# Fitting a minibinder to an Aeromicrobium AMP-dependent synthetase/ligase domain-containing protein

The chemical problem at this site was to cover leucine, valine, alanine and tyrosine side chains while accommodating the charges and exposed backbone among them. The target was an AMP-dependent synthetase/ligase domain-containing protein from Aeromicrobium, possibly a single domain of it, and the binder had 90 residues.

Target sequence: MSSLAFEALDRHVIGGRADDLAVAGAARPVTYARLLELSAALGGGLRLLGVEPGTSVDLRVEPGLDQVVAVLAVVRLHLEVAEGGDPRLGGADPLRVHLGTDEYEWDTVLKAGAGNPAGAAERDPEGYSDRMRARFGHLLDPLLGGGTVTL

Starting binder: SSTAEITAEGREGVSVRATRRRRDGRTTYLVEATVENAAGEDVEFYGVYRIAPDGSRELQVHKDSDVELTDEEAAERIEEIREVLEEAIR

A model of the two together, with the target as the first chain:
């Protein structure tokens, strides 16, 4: 059984859909290749900062491309989502990663992670896919089918 | 100092901004660096500098720029970034 991250993104990229639209509807549509790049970069940056599998993330990113990227990074790293989690992902102008009392600019975390991108795991922990799809199915289910998230 | 953010300038257009995080005896700096090439163009590097509990140190940064560098040039610039950062940290 492949991981949720692999089935939603990597499988489509290596399977010939790299240039298909994964996210559309806002000002910046992105392909599967670009979405994979962004989510792996965010995941890589979080991992560089010491965020480990099983960590609870307080996800406060508004609906939009950044939220899709954040959800996919969470899934890629096998993170959990819970109010009050640490890190907290959110804020405005610009988005930030909060770790305890420290905060990091979103773009700096992505750029650091782009050189150390997170790979998709071979498989998920038991029950993980079901939990994430129950919460984020409106984003994940279209991607699992090779379709397009319309924002 | 215990300051969470460090900004340092080196020779020949090297500048480094680093944001510290300490956890479980480990120290990690999220590093953003800019190096000016011979043509006056800025070349940006991003990554981390880590200090393990045993005191060992590792700089892990990569170029994020349209300006091309050979592997040798990139290694030289990374060493300059390390020198500036380590002097600022002490």
């Amino acid at each position: 059984m492949s991981s949720l991250a692999f089935e939603a993104l990597d499988r489509h990229v290596i399977g010939g859909r790299a240039d298909d639209l994964a996210v559309a509807g806002a000002a910046r549509p992105v392909t599967y290749a670009r979405l994979l790049e962004l989510s792996a970069a965010l995941g890589g940056g979080l991992r560089l900062l010491g965020v480990e599998p099983g960590t609870s993330v307080d996800l406060r990113v508004e609906p939009g491309l950044d939220q899709v990227v954040a959800v996919l990074a969470v899934v890629r790293l096998h993170l959990e989502v819970a109010e009050g989690g640490d890190p907290r992902l959110g804020g405005a102008d610009p988005l930030r990663v909060h770790l305890g009392t420290d905060e990091y600019e979103w773009d700096t975390v992505l750029k650091a992670g782009a050189g150390n991108p997170a790979g998709a795991a071979e498989r998920d922990p038991e029950g993980y896919s079901d939990r994430m799809r129950a919460r984020f199915g409106h984003l994940l289910d279209p991607l699992l089918g090779g379709g397009t998230v319309t924002l | 100092s215990s300051t969470a953010e460090i900004t340092a300038e080196g020779r020949e257009g090297v500048s480094v901004r680093a944001t510290r995080r300490r956890r479980d005896g480990r120290t990690t700096y999220l590093v953003e660096a800019t190096v000016e090439n011979a043509a006056g163009e800025d070349v940006e590097f991003y990554g981390v500098y880590r200090i393990a509990p045993d005191g060992s140190r590792e700089l892990q940064v990569h170029k994020d720029s349209d300006v091309e560098l050979t592997d040798e040039e990139a290694a030289e610039r990374i060493e300059e970034i390390r020198e500036v950062l380590e002097e600022a940290i002490r």

All structures and binding effects described here were computed, not measured. In the starting model, the binder laid its β-strands across target helices bearing Leu48 and Thr108 to Gly115, and a target strand bearing Tyr104. Each variant was made from the working design, meaning the best one up to that point.

## 1. Positions 17, 46 and 48

Changing binder Arg17 to Met, Tyr46 to Ile and Val48 to Thr greatly reduced predicted binding. The original residues had formed a salt bridge with target Glu105, rested against target Lys111 and covered target Leu48, respectively. Lost charge and poorer nonpolar coverage were both plausible causes, but the variant could not be placed reliably.

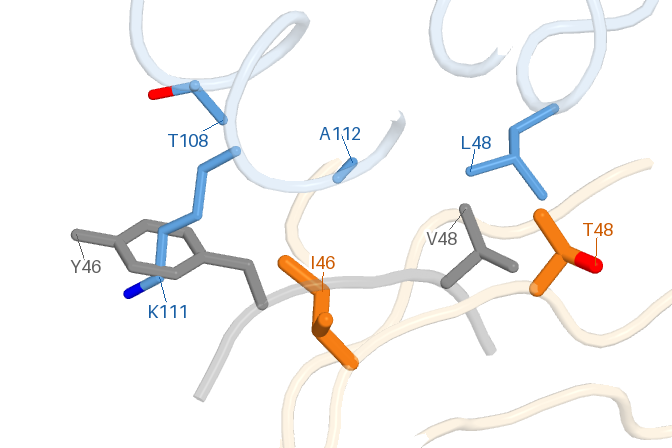
Binder Tyr46 to Ile and Val48 to Thr near target Leu48 and Lys111, with old side chains gray, new ones orange and target residues blue. Only one of the repeated predictions is pictured each time, with dashes for its possible hydrogen bonds; the text counts only contacts that most of the models share.

## 2. Positions 21, 32 and 47

Binder Arg21 to His, Glu32 to Val and Gly47 to Ala were together predicted to be strongly deleterious. Arg21, on strand 2, had lain against target Leu99 and Tyr104, while the other two made only glancing contacts. Histidine may have lacked the necessary reach, though no dependable complex emerged to check this.

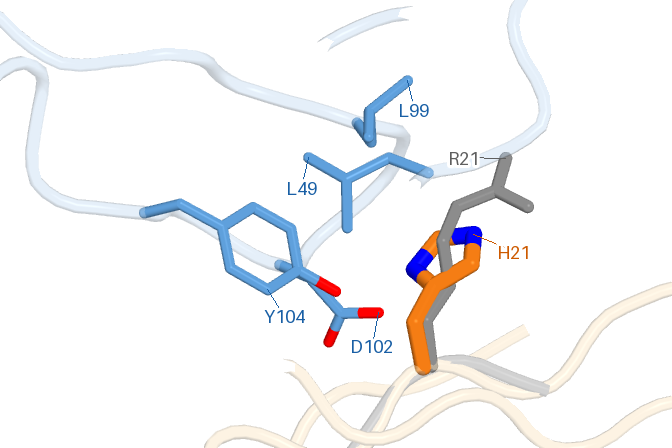
Binder Arg21 to His, overlaid on the earlier pose, near target Leu99 and Tyr104.

## 3. Positions 46 and 60

With binder Tyr46 to Thr and Gln60 to Glu, predicted affinity decreased sharply. Threonine removed the ring beside target Lys111, and glutamate put a charge where an amide had hydrogen-bonded to target Asn116. Either could have contributed, and the new geometry was uncertain.

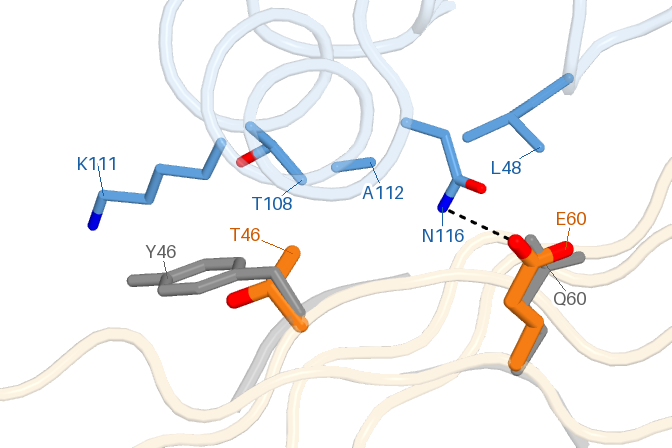
Binder Tyr46 to Thr and Gln60 to Glu near target Lys111 and Asn116.

## 4. Positions 20 and 50

Changing binder Arg20 to His and Arg50 to Lys reduced predicted binding. As before, position 20 only grazed target Asp102 and Tyr104, and position 50 target Leu48. Elsewhere, binder Arg17 lost its salt bridge to target Glu105, and binder Gln60 its hydrogen bond to target Asn116, suggesting an indirect effect.

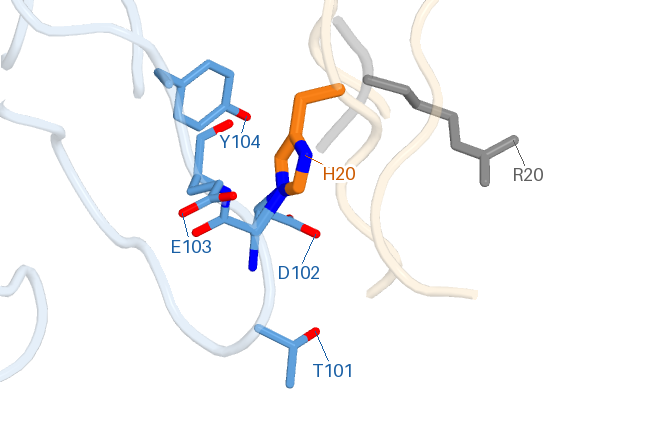
Binder Arg20 to His near target Asp102 and Tyr104, with the old binder overlaid on the new pose.

## 5. Positions 30 and 32

The combination of binder Leu30 to Glu and Glu32 to Asp was predicted to be highly deleterious. Leu30, on strand 3, had nestled against target Tyr104, Thr108 and Val109. Burying a carboxylate there would probably be costly, which could explain why no convincing binding mode remained.

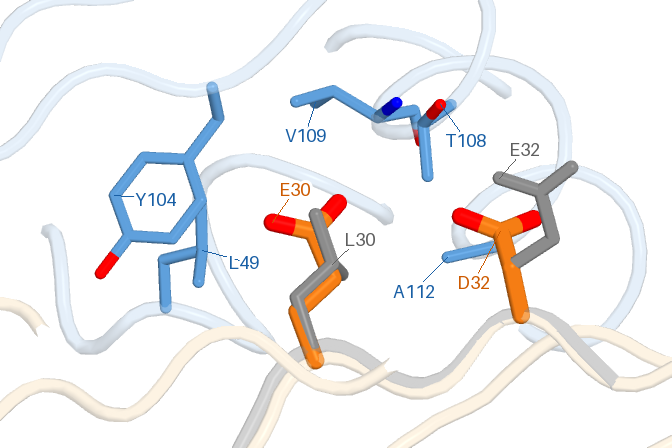
Binder Leu30 to Glu and Glu32 to Asp, overlaid on the earlier pose, near target Tyr104, Thr108 and Val109.

## 6. Positions 17 and 47

After binder Arg17 to Lys and Gly47 to Ser, predicted affinity decreased steeply. Lysine kept the charge that had paired with target Glu105, while serine added bulk to a loop skimming target Ala112. Crowding or backbone strain was possible, but the model was too uncertain to tell.

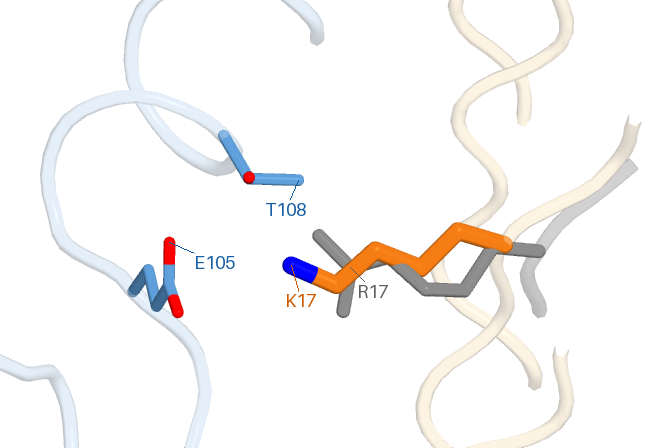
Binder Arg17 to Lys near target Glu105 and Thr108.

## 7. Positions 20, 62 and 64

Binder Arg20 to Leu, His62 to Asn and Asp64 to Glu left predicted binding much reduced. Only His62, on strand 6, had been closely engaged, hydrogen-bonding to the backbone of target Lys111 and Gly115 and covering Ala112 and Gly115. Asparagine may have substituted poorly for that ring, although its placement was unresolved.

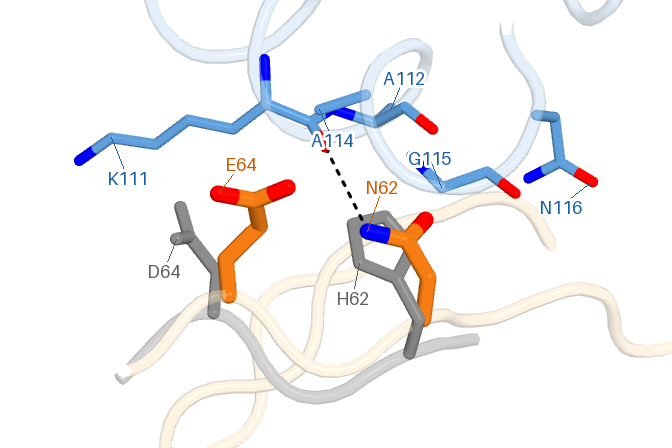
Binder His62 to Asn and Asp64 to Glu near target Lys111, Ala112 and Gly115.

## 8. Positions 30 and 62

Changing binder Leu30 to Ile and His62 to Met was predicted to be severely deleterious, and gave no trustworthy complex. Isoleucine branches nearer the backbone, perhaps fitting worse against target Tyr104 and Val109. Methionine could not reproduce histidine's hydrogen bonds to the target backbone.

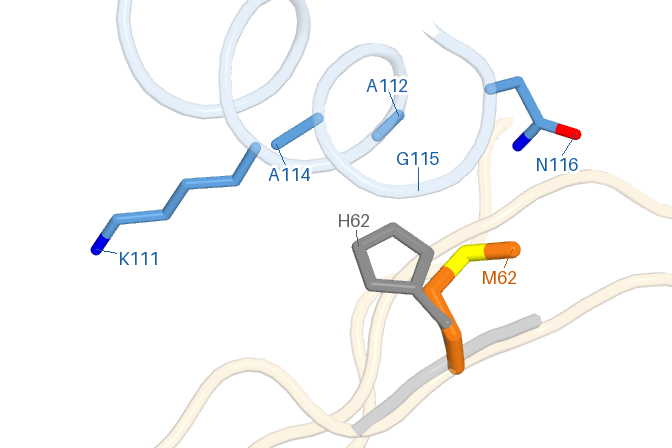
Binder His62 to Met, overlaid on the earlier pose, near target Lys111 and Gly115.

## 9. Positions 17 and 23

With binder Arg17 to Val and Arg23 to Met, predicted affinity decreased. Val17 lost the salt bridge to target Glu105 and made no lasting contact, while Met23 merely brushed target Gly50, whose backbone Arg23 had hydrogen-bonded. Removing both positive charges from strand 2 may have mattered.

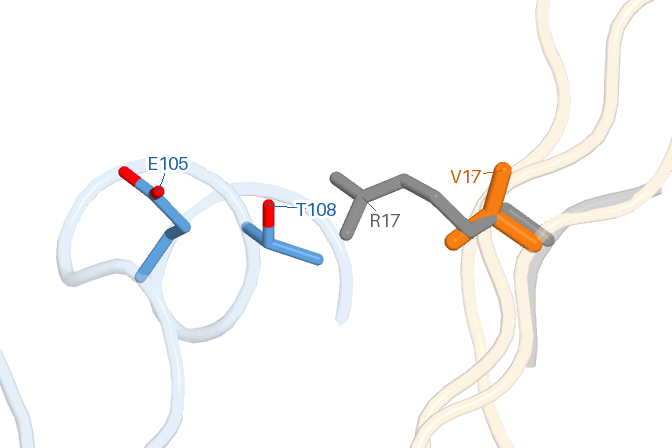
Binder Arg17 to Val near target Glu105 and Thr108.

## 10. Positions 21 and 28

Binder Arg21 to Phe and Thr28 to Trp greatly reduced predicted binding. Arg21 had contacted target Leu99 and Tyr104, and Thr28 had just reached target Leu48. Despite these hydrophobic neighbors, the rigid rings may have been too bulky, and the binder found no reliable orientation.

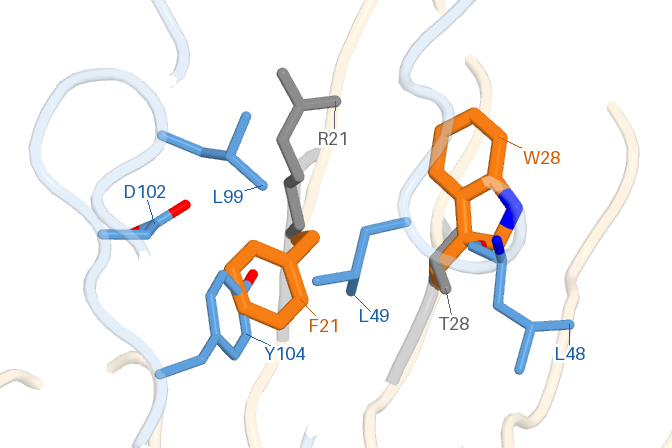
Binder Arg21 to Phe and Thr28 to Trp, overlaid on the earlier pose, near target Leu48, Leu99 and Tyr104.

## 11. Positions 19 and 64

With binder Thr19 to Lys and Asp64 to Asn, predicted affinity increased greatly. Lys19, on strand 2, kept threonine's contact with target Tyr104 and added a hydrogen bond to the target Glu103 backbone, plausibly through its longer reach. The neutral loop residue Asn64 settled against target Lys111, which aspartate had only grazed.

Either change could have driven the gain. It came even though binder Arg17 lost its salt bridge, and binder His62 its hydrogen bond to target Lys111 and contact with target Ala112. Both changes entered the working design.

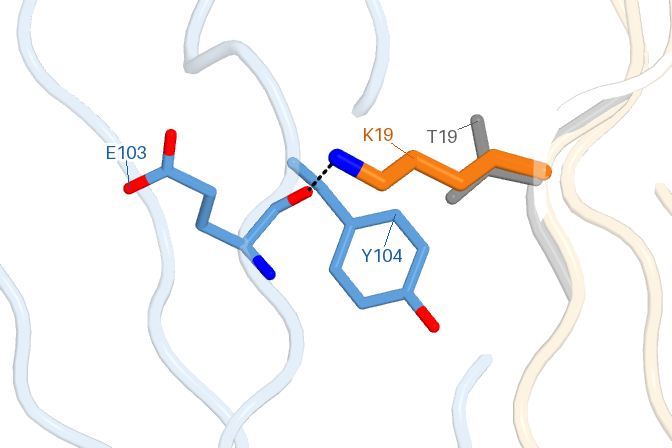
Binder Thr19 to Lys near target Glu103 and Tyr104.

## 12. Positions 2, 23 and 69

Binder Ser2 to Tyr, Arg23 to Lys and Leu69 to Met were jointly predicted to be beneficial. Loop positions 2 and 69 had no persistent target contact before or after, and Lys23 gave up the hydrogen bond to target Gly50. Binder Arg21, however, gained contact with target Leu49, so the benefit may have been indirect. All three changes were kept.

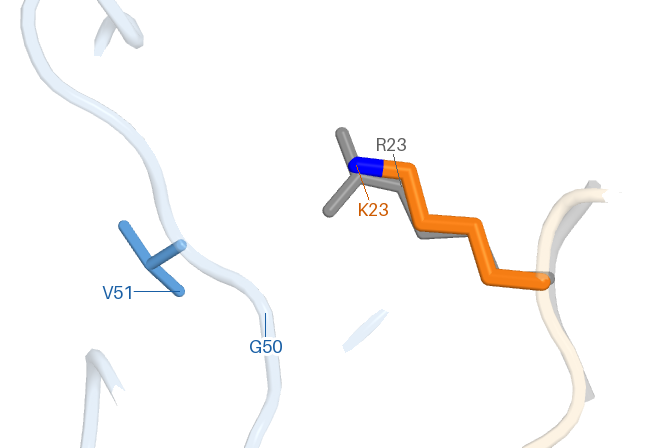
Binder Arg23 to Lys near target Gly50 and Val51.

## 13. Positions 46, 50 and 62

Changing binder Tyr46 to Gln, Arg50 to Leu and His62 to Phe sharply reduced predicted binding. Tyr46, on strand 4, had by now spanned target Thr108, Lys111 and Ala112, and His62 had hydrogen-bonded to the target Gly115 backbone. Glutamine lacks the broad ring and phenylalanine the polar nitrogens, possibly explaining why the complex became ill-defined.

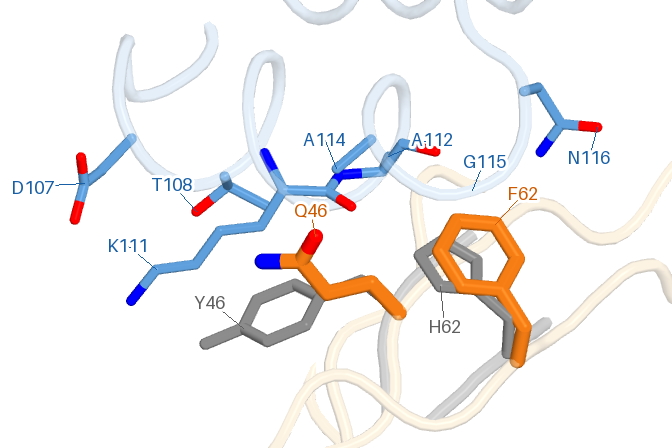
Binder Tyr46 to Gln and His62 to Phe, overlaid on the earlier pose, near target Thr108, Lys111, Ala112 and Gly115.

## 14. Positions 21 and 30

Binder Arg21 to Asp with Leu30 to Phe was predicted to be strongly deleterious. Both original residues had leaned on target Leu49, with Arg21 also hydrogen-bonding to its backbone. Aspartate was probably too short and acidic, and phenylalanine perhaps too large, but no reliable structure separated these explanations.

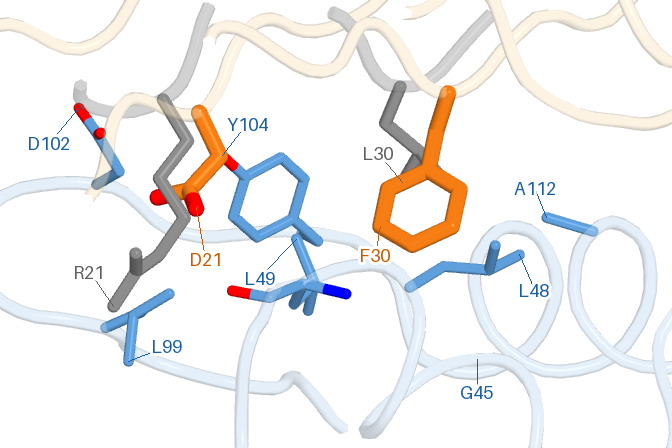
Binder Leu30 to Phe and Arg21 to Asp near target Leu49, Leu99 and Tyr104.

## 15. Positions 30, 44 and 50

After binder Leu30 to Lys, Glu44 to Asp and Arg50 to Tyr, predicted affinity decreased greatly, and the binder's placement became uncertain. Positions 44 and 50 had been marginal, whereas Leu30 had sat among target Leu49, Tyr104, Thr108 and Val109. As with glutamate, a charge seemed ill-suited to this patch.

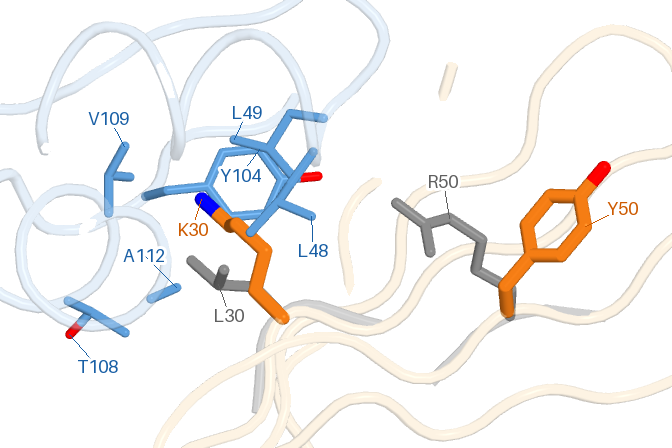
Binder Leu30 to Lys and Arg50 to Tyr, overlaid on the earlier pose, near target Leu48, Leu49 and Tyr104.

## 16. Positions 3 and 26

Changing binder Thr3 to Pro and Arg26 to Val improved predicted binding. Neither position, in a loop and strand 3 respectively, held a target contact before or after. Elsewhere, binder Lys23 closed against target Gly50 and formed a salt bridge with target Glu52, although binder Asp24 also approached that like charge. A subtle repositioning may have been responsible, and both changes were kept.

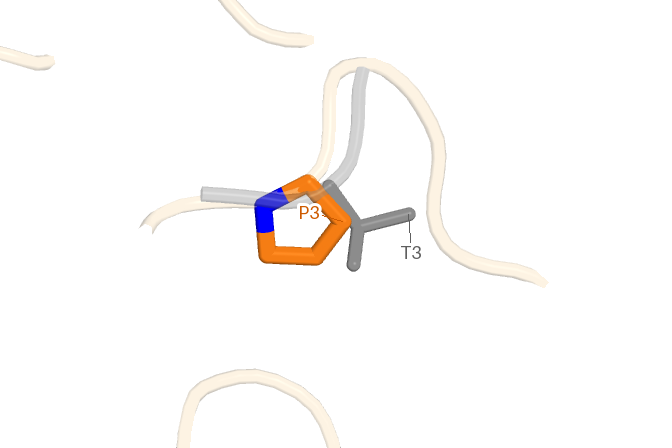
Binder Thr3 to Pro, with no target residue near enough to draw.

## What the predictions favored

Variant 16 was the best design overall, combining the changes from variants 11, 12 and 16, with predicted binding greatly improved over the start.

Final binder: SYPAEITAEGREGVSVRAKRRRKDGVTTYLVEATVENAAGEDVEFYGVYRIAPDGSRELQVHKNSDVEMTDEEAAERIEEIREVLEEAIR

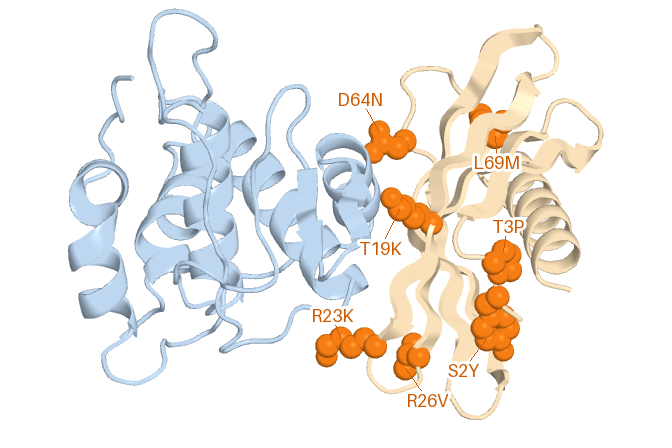
The final complex, with the target pale blue, the binder pale orange and side chains that differ from the start as orange spheres.

Because changes always came in groups, the preferences at individual positions remained inferences. The predictions favored a closely fitted nonpolar center: binder Leu30 against target Leu49, Tyr104 and Thr108, a small hydrophobic binder Val48 on target Leu48, and an aromatic binder Tyr46 across target Thr108, Lys111 and Ala112.

Around that center, they favored side chains able to hydrogen-bond to exposed backbone. The binder's long, basic Lys19, Arg21, Lys23 and Arg50 reached target Glu103, Leu49, Gly50 and Leu48, respectively, and its His62 ring again bonded to both target Lys111 and Gly115. Binder Lys23 also paired with target Glu52, while the neutral amides of binder Gln60 and Asn64 met target Asn116 and Lys111.

The predictions argued against charging or reshaping binder Leu30, putting rings or an acid in place of Arg21, shrinking Tyr46, or removing the polar ring of His62. The binder's Arg17 salt bridge, by contrast, appeared expendable when other contacts compensated.